# Editing a minibinder against haloacid dehalogenase

The target was haloacid dehalogenase: MVRAIIFDLDDTLISEKKYIESGYQHISKLLSSRFNKDEHELYQLLIRLFNESSRNVFNRLLDKLEIIYTKDTIMELVEEYRSHLPAIELFDDVLPCLEFLKKKGIKLGIITDGYANAQRQKLDAVGAYNYFDKIIVTDELGREYWKPHPRAFEMIKETLNVEFEEIIYVGDNPKKDFYISSIYPIKTIRVSRENGVYNLTDYYENIKEDINIRSLNEMIEVLNI

The starting binder was: SMTLAEVRAEVAETEAELAEVLGEMEALTGSPGAYIENMEELMGFEALGPDDDDFDDDPLVRRYKLVKIKLDALRKRREELEAAEAAQ

The two are predicted to dock like this:
């Protein structure tokens, strides 16, 4: 019997694409002022560079602009990006799902990877603390405890006073979210968001989710509760 | 479910795997800690989400992570079984 449902954050409850867009709008405004460049053109260039490769986007931006920079310049931009107040929302299906589950007496949690400051900013922006009984940002435990490490799941079990067999984990990333079912008897659901930033098909150690859904509305039906 | 003897054997085997990974890291950089820090720096500090985590794409880091995950879970299971046996 399901007693707890634990969610990933990015591309499960919120759009990572919208977070990236929010961050690049912030950076474009900063760089427009600092280097006397057109803000909209900077934003479009950031988006284009990201779509070509997600790596070293700020370095590649400054290279294309022929602006001399140091490592400290890049670190400053990364810190500005991670500390910005994100303009994001929960997906439309999230709140109805959470309200339904709470009415059924199901405990709710979040386990999310990512740099702690950025993840806490996302959680604040969408009011996550109003809806979830326990939130674990794995980076606050240490980088080695990011998913698929089982520590956050063990903490959820202890805090919510449930058994592993009573937990469902809902995520979107085959590299991180589903391996836990090989360690503990936790049921897993993959939510495939239409505009996910990363089209990941490489399952960590070939461990797949138990169920695939396209929206949280489908999860209510699949749980048969 | 594994017996205590089976868990103990698996712990030992997994500890040997960890030593192998750490030895490979040391051979490349003189220190396993330096290897991991070096990989983090090489990947850059781009302001990206957790799903763009390419630290796990490095074969040695991926292997280290897998071995640590297995070991931590096995050690917890060993402690549970040892406590249950002591309570008998």
């Amino acid at each position: 019997m399901v007693r707890a449902i634990i969610f990933d954050l990015d591309d499960t409850l919120i759009s990572e694409k919208k977070y990236i867009e929010s961050g690049y709008q912030h950076i474009s405004k900063l760089l427009s002022s600092r280097f006397n460049k057109d803000e909209h053109e900077l934003y479009q260039l950031l988006i284009r560079l990201f779509n070509e490769s997600s790596r070293n986007v700020f370095n590649r931006l400054l290279d294309k602009l022929e602006i001399i920079y140091t490592k400290d310049t890049i670190m400053e931009l990364v810190e500005e990006y991670r500390s910005h107040l994100p303009a994001i929302e929960l997906f439309d299906d999230v709140l109805p799902c959470l309200e339904f589950l709470k009415k059924k007496g199901i405990k709710l949690g979040i386990i999310t990877d990512g740099y702690a400051n950025a993840q806490r900013q996302k959680l604040d922006a969408v009011g996550a603390y109003n809806y979830f009984d326990k939130i674990i940002v794995t980076d606050e435990l240490g980088r080695e405890y990011w998913k698929p490490h089982p520590r956050a799941f063990e903490m959820i079990k202890e805090t919510l006073n449930v058994e592993f067999e009573e937990i469902i984990y809902v995520g979107d990333n085959p590299k991180k979210d589903f391996y836990i079912s090989s360690i503990y008897p936790i049921k897993t659901i993959r939510v495939s968001r239409e505009n996910g930033v990363y089209n990941l098909t490489d399952y960590y150690e070939n461990i797949k989710e138990d169920i695939n859904i396209r929206s949280l509305n489908e999860m209510i039906e699949v749980l048969n509760i | 479910s594994m017996t205590l003897a089976e868990v103990r054997a698996e712990v030992a085997e997994t500890e040997a795997e960890l030593a192998e990974v750490l030895g490979e890291m040391e051979a490349l950089t003189g220190s396993p800690g330096a290897y991991i820090e070096n990989m983090e720096e090489l990947m850059g500090f781009e302001a990206l989400g957790p799903d763009d985590d390419d630290f796990d794409d490095d074969p040695l880091v991926r292997r280290y992570k897998l071995v640590k995950i297995k070991l931590d879970a096995l050690r917890k299971r060993r402690e549970e079984l040892e406590a249950a046996e002591a309570a008998q």

Every structure and outcome here was a computed prediction, not a lab measurement.

## 1. L66K

Binder L66, in helix 3, rested against target Y179 and E205. The predicted binding outlook for L66K was positive. Lysine gave up Y179 but added a salt bridge to E205, so a positive charge probably suited this acidic neighbor better than leucine did. The mutant became the parent sequence.

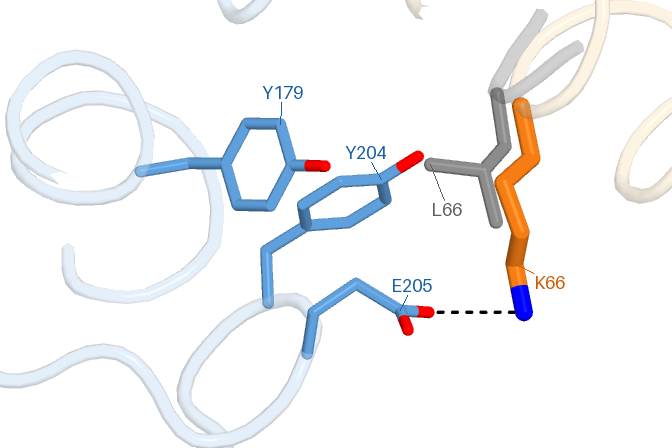
L66K near target Y179, Y204 and E205, with the old side chain gray, the new one orange and target residues blue. Only one of the repeated predictions is pictured each time, with dashes for its possible hydrogen bonds; the description keeps to bonds found in a majority of the models.

## 2. E41D

Next came E41D in helix 2, where the binder's glutamate formed a salt bridge with target K71. It worsened predicted binding and was dropped. Aspartate hardly reached K71, and binder D53 lost its bridge to target R143. With the charge unchanged, the shorter side chain was the likely problem.

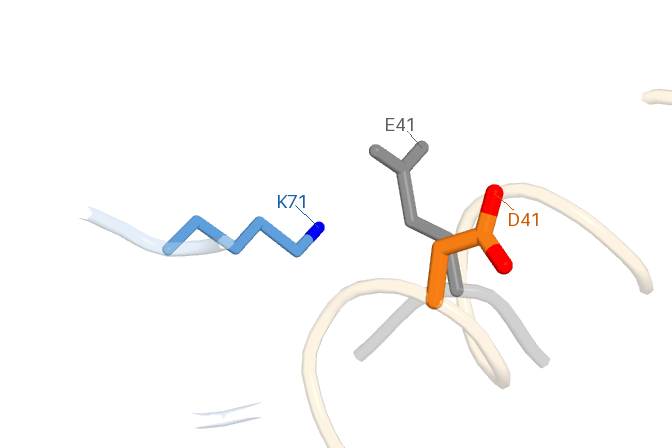
E41D beside target K71.

## 3. G44Y

Binder G44, also in helix 2, had no consistent partner. For G44Y, expected binding was stronger than the parent sequence's.

Tyrosine lay against target V78, E79, R82 and Y115, hydrogen-bonding to E79 and, through its backbone, to R82. The pose shifted: binder E40, M43 and F45 gained contacts, while D53 and D54 lost salt bridges. The ring plausibly filled unused space, with its hydroxyl as a polar anchor. This edit was kept.

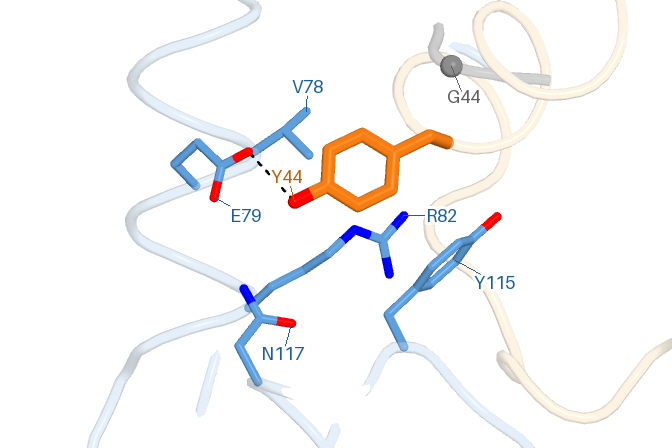
G44Y among target V78, E79, R82 and Y115.

## 4. Y44G/F55L

This mutant removed that tyrosine and replaced binder loop residue F55, which touched target K175. The computed outlook was strongly negative, so the parent sequence stayed.

Glycine retained only the backbone bond to target R82, and leucine merely grazed target R143. Given mutant 3, losing tyrosine probably contributed, though the share due to F55L was unknown.

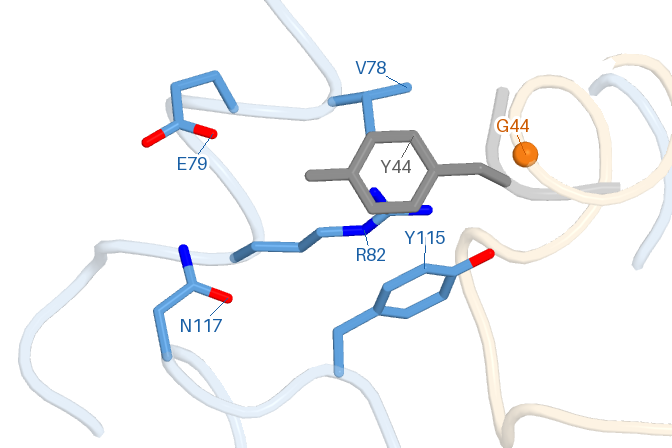
Y44G with target V78, E79, R82 and Y115.

## 5. Y44W/P50V

Here the ring that bonded to target E79 was enlarged, and binder loop residue P50, which touched target E16 and F50, became valine. The pair weakened modelled binding and was discarded.

In a shifted pose, tryptophan met target M75, V78, R82 and Y115 but lost E79, while valine met target F50 and S54. The missing hydroxyl, the loss of proline's rigidity, or both could have been responsible.

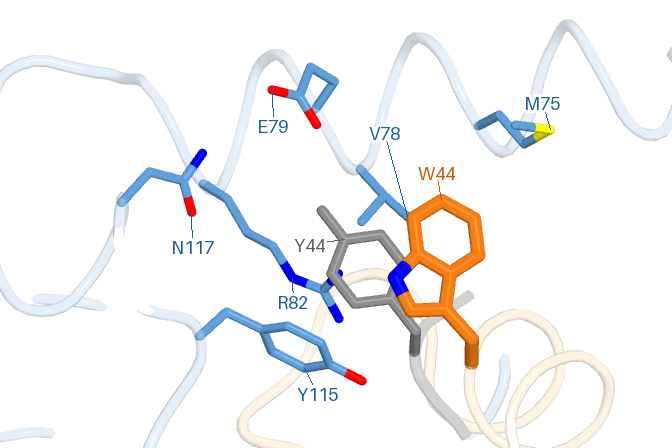
Y44W with target M75, V78, E79, R82 and Y115.

## 6. D54E

Binder loop residue D54 formed a salt bridge with target R143 and touched K176. For D54E, expected binding was on par with that of the parent sequence, which was retained. Glutamate only brushed target R55, while binder F55 picked up target R143. The old bridge was apparently dispensable or compensated for.

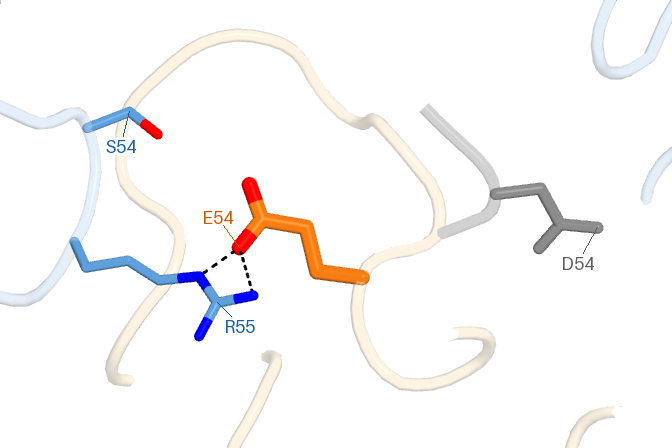
D54E near target S54 and R55, with the old binder overlaid on the new pose.

## 7. K76F

In helix 3, binder K76 leaned on target E154. The predicted outlook for K76F was neutral, and it was not adopted.

Phenylalanine touched target E154 and F164. Elsewhere, binder E46 and E80 gained salt bridges, while binder M43 and D57 lost hold of target R55. These changes may have cancelled out.

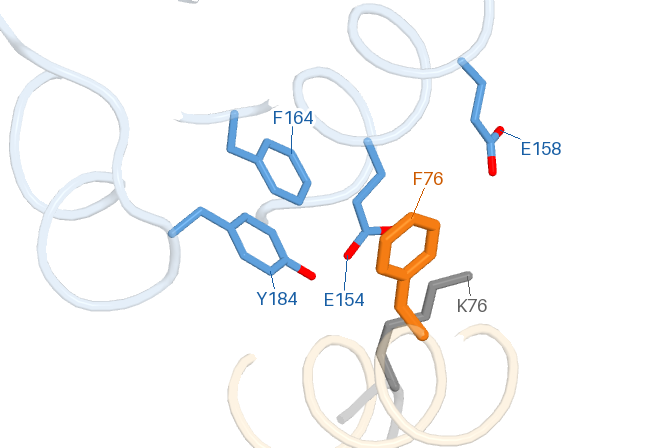
K76F near target E154, E158, F164 and Y184.

## 8. Y44G/P50E

This pair took the binder's tyrosine off the target patch around V78 and E79, and its proline off target E16 and F50. It sharply worsened predicted binding and was dropped.

The pose moved, leaving glycine with only a glancing contact to target N56. Glutamate bridged to target K147 and contacted K176, but sat near the target's D8, D10, D172 and D177. Repulsion from that acidic cluster may have compounded the loss of the ring.

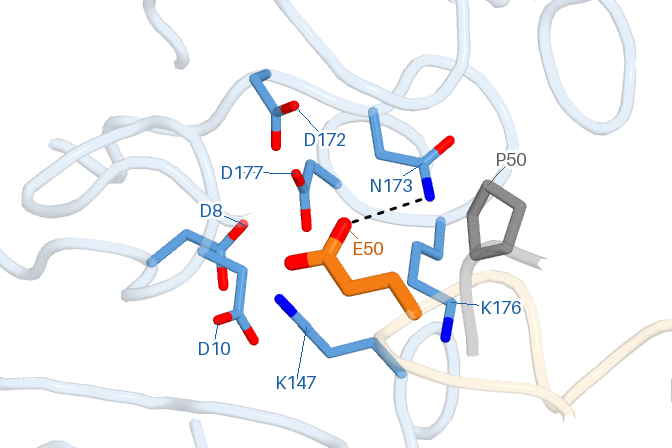
P50E among target D8, D10, K147, D172, K176 and D177, with the old binder overlaid on the new pose.

## 9. D54T

Binder D54, the partner of target R143 and K176, now lost its charge. For D54T, expected binding matched the parent sequence's, so aspartate stayed.

Threonine hydrogen-bonded to target R55, which also gained a salt bridge from binder E46, and binder F55 again settled against target R143. As with D54E, the loop seemed able to trade contacts at little cost.

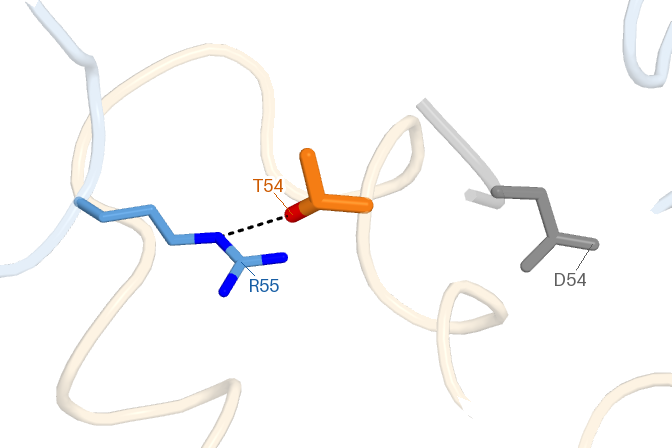
D54T beside target R55, with the old binder overlaid on the new pose.

## 10. G49E/D52A

In the binder's loop, G49 skimmed target E16, F50 and S54, while D52 sat near the like-charged target D8 and D10. The computed outlook for G49E/D52A was positive, and both edits entered the parent sequence.

Glutamate reached target Y19, I20 and Y81 and hydrogen-bonded to Y81, despite the nearby E16. Alanine touched target Y198, and binder E46, L48 and P50 gained contacts with target R55, Y81 and W146, respectively. Fuller packing, relief of repulsion, or both could explain the gain, since neither edit was tried alone.

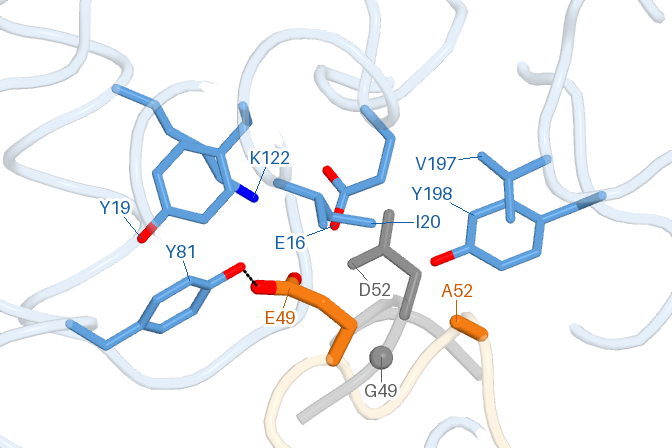
G49E/D52A with target E16, Y19, I20, Y81 and Y198.

## 11. D53Q/K65D

Binder loop residue D53 scarcely met target R55, and K65 in helix 3 lay near target R143, another positive charge. Editing them to D53Q/K65D greatly weakened modelled binding, and neither edit was kept.

Glutamine found no stable partner, while aspartate formed a seemingly favorable salt bridge with R143. The contacts did not explain the decline.

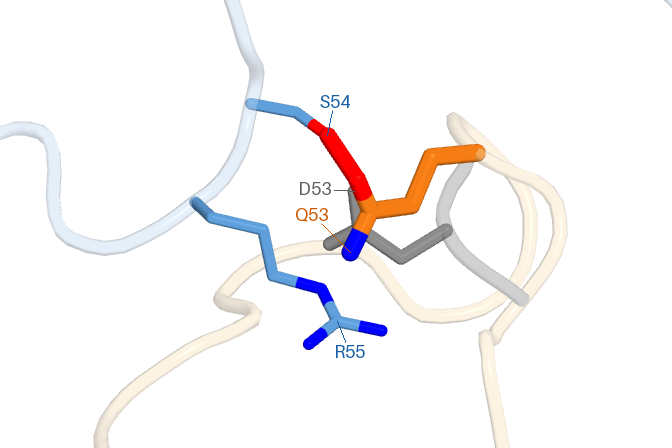
D53Q near target S54 and R55.

## 12. I69R

Binder I69, in helix 3, nestled against target P148 and H149. For I69R, expected binding was far weaker than the parent sequence's, so isoleucine stayed. The complex could not be placed reliably, leaving no contacts to interpret. A long, charged side chain may simply have fitted poorly against those rings.

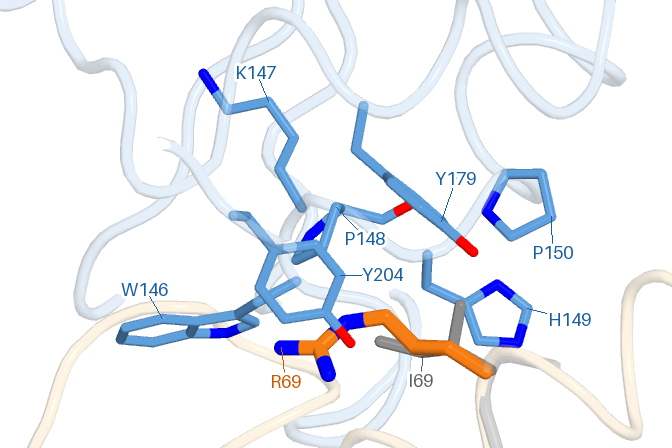
I69R overlaid on the earlier design's pose, near target P148, H149 and P150.

## 13. I69W

The same isoleucine on target P148 and H149 next became tryptophan. The predicted outlook was strongly negative, and the edit was rejected.

Tryptophan kept both partners and added target P150, Y179, I183 and Y204. However, binder D72 and A73 lost their packing against target H149 and I183, respectively. Its bulk may have unseated its neighbors, outweighing the extra contacts.

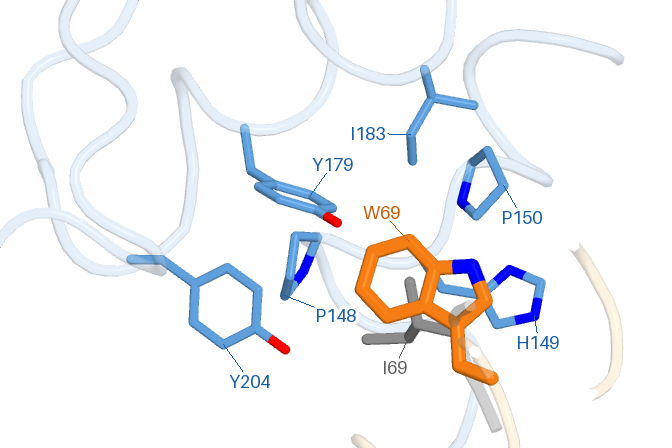
I69W among target P148, H149, P150, Y179, I183 and Y204.

## 14. I69N

I69N put a polar residue of similar size where the binder met target P148 and H149. It too made predicted binding much worse and was dropped.

Asparagine held only H149, and binder A73 lost target I183. Binder K76 bridged to target E158 but approached the like-charged R151. Modest size alone seemed insufficient without a nonpolar surface.

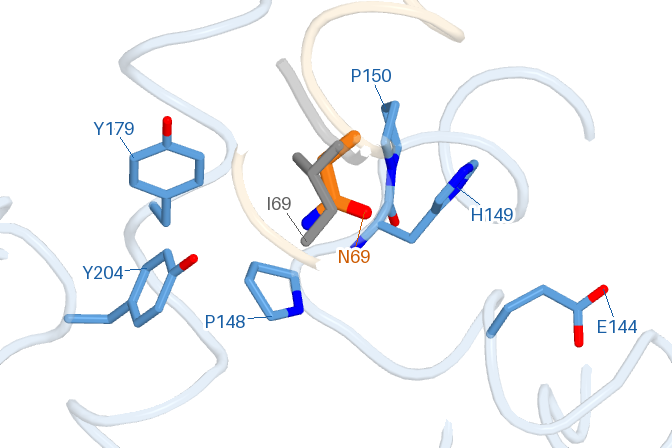
I69N near target P148, H149 and P150.

## 15. K68I/D72A

In helix 3, binder K68 formed a salt bridge with target E144. Binder D72, also near E144, touched and hydrogen-bonded to target H149. For K68I/D72A, expected binding was far below that of the parent sequence, which remained unchanged.

Isoleucine rested on E144 and alanine on target P150, while binder Y44 lost its hydrogen bond to target E79. Packing probably failed to replace the polar bonds, although the cost could not be assigned to either edit.

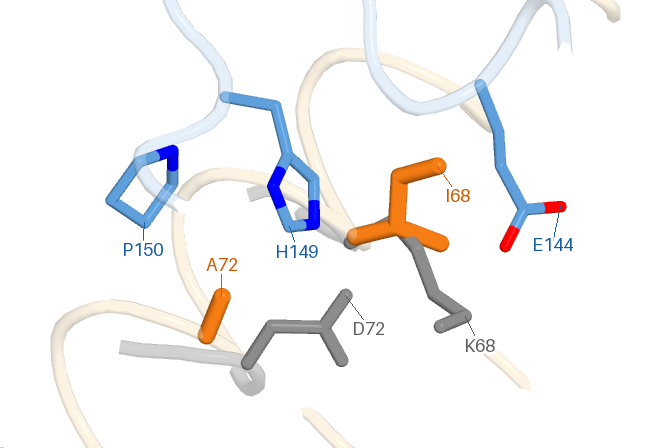
K68I/D72A with target E144, H149 and P150.

## 16. E49A/F55L

Binder E49 engaged target Y19, I20 and Y81, and binder F55 now lay against target R143. The computed outlook for E49A/F55L was negative, so the pair was discarded.

Alanine touched only target F50, leucine hardly reached target R55, and binder P50 lost target W146. Either edit could have loosened the loop's fit.

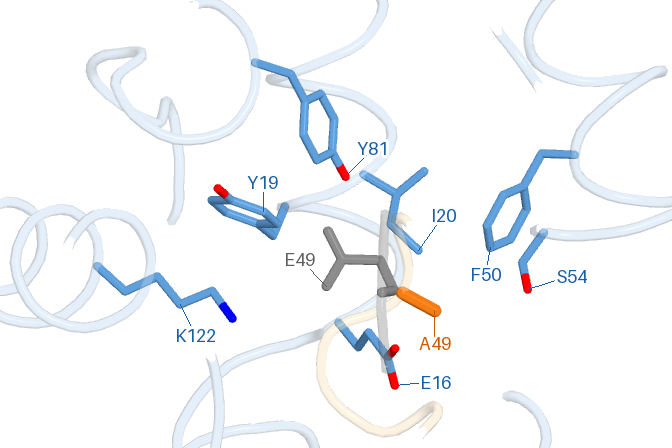
E49A near target Y19, I20, F50 and Y81.

## 17. I69F

I69F exchanged the binder's isoleucine on target P148 and H149 for an aromatic ring. It greatly worsened predicted binding and was not kept.

Phenylalanine preserved both contacts, but binder E46 lost its backbone bond to target N56, and binder L48 left target F58 and V78. A different shape here may have disturbed the wider fit, since the local contacts offered no explanation.

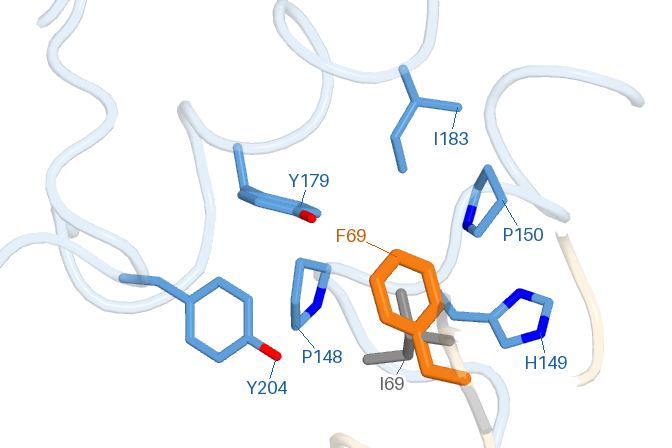
I69F near target P148, H149, Y179 and I183.

## The resulting design and what the predictions favored

The best design was mutant 10, carrying G44Y/G49E/D52A/L66K, with predicted binding far better than the start's.

Its sequence was: SMTLAEVRAEVAETEAELAEVLGEMEALTGSPGAYIENMEELMYFEALEPDADDFDDDPLVRRYKKVKIKLDALRKRREELEAAEAAQ

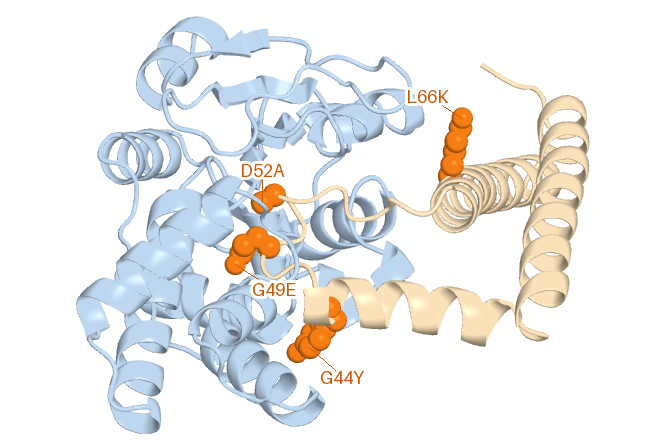
The final complex, with the target pale blue, the binder pale orange and side chains that differ from the start as orange spheres.

In the binder's helix 2, the predictions favored tyrosine at 44, for packing and a hydrogen bond to target E79, and glutamate at 41, long enough to reach target K71. In the loop, they favored E49 and A52 as a pair, reaching target Y81 and removing a negative charge near target D8 and D10. Binder F45, E46 and L48 also carried contacts but were never edited.

In helix 3, they favored lysine at 66 opposite target E205, and a compact, branched, nonpolar isoleucine at 69 against target P148 and H149. They also favored keeping binder K68 and D72 as polar partners for target E144 and H149. Binder positions 54 and 76 tolerated the edits tried.

The clearest things to avoid were charged, polar or aromatic replacements at 69, glycine at 44 and a shorter acid at 41. P50V, P50E, F55L, D53Q and K65D appeared only in pairs with weaker predicted binding, so their individual effects remained uncertain.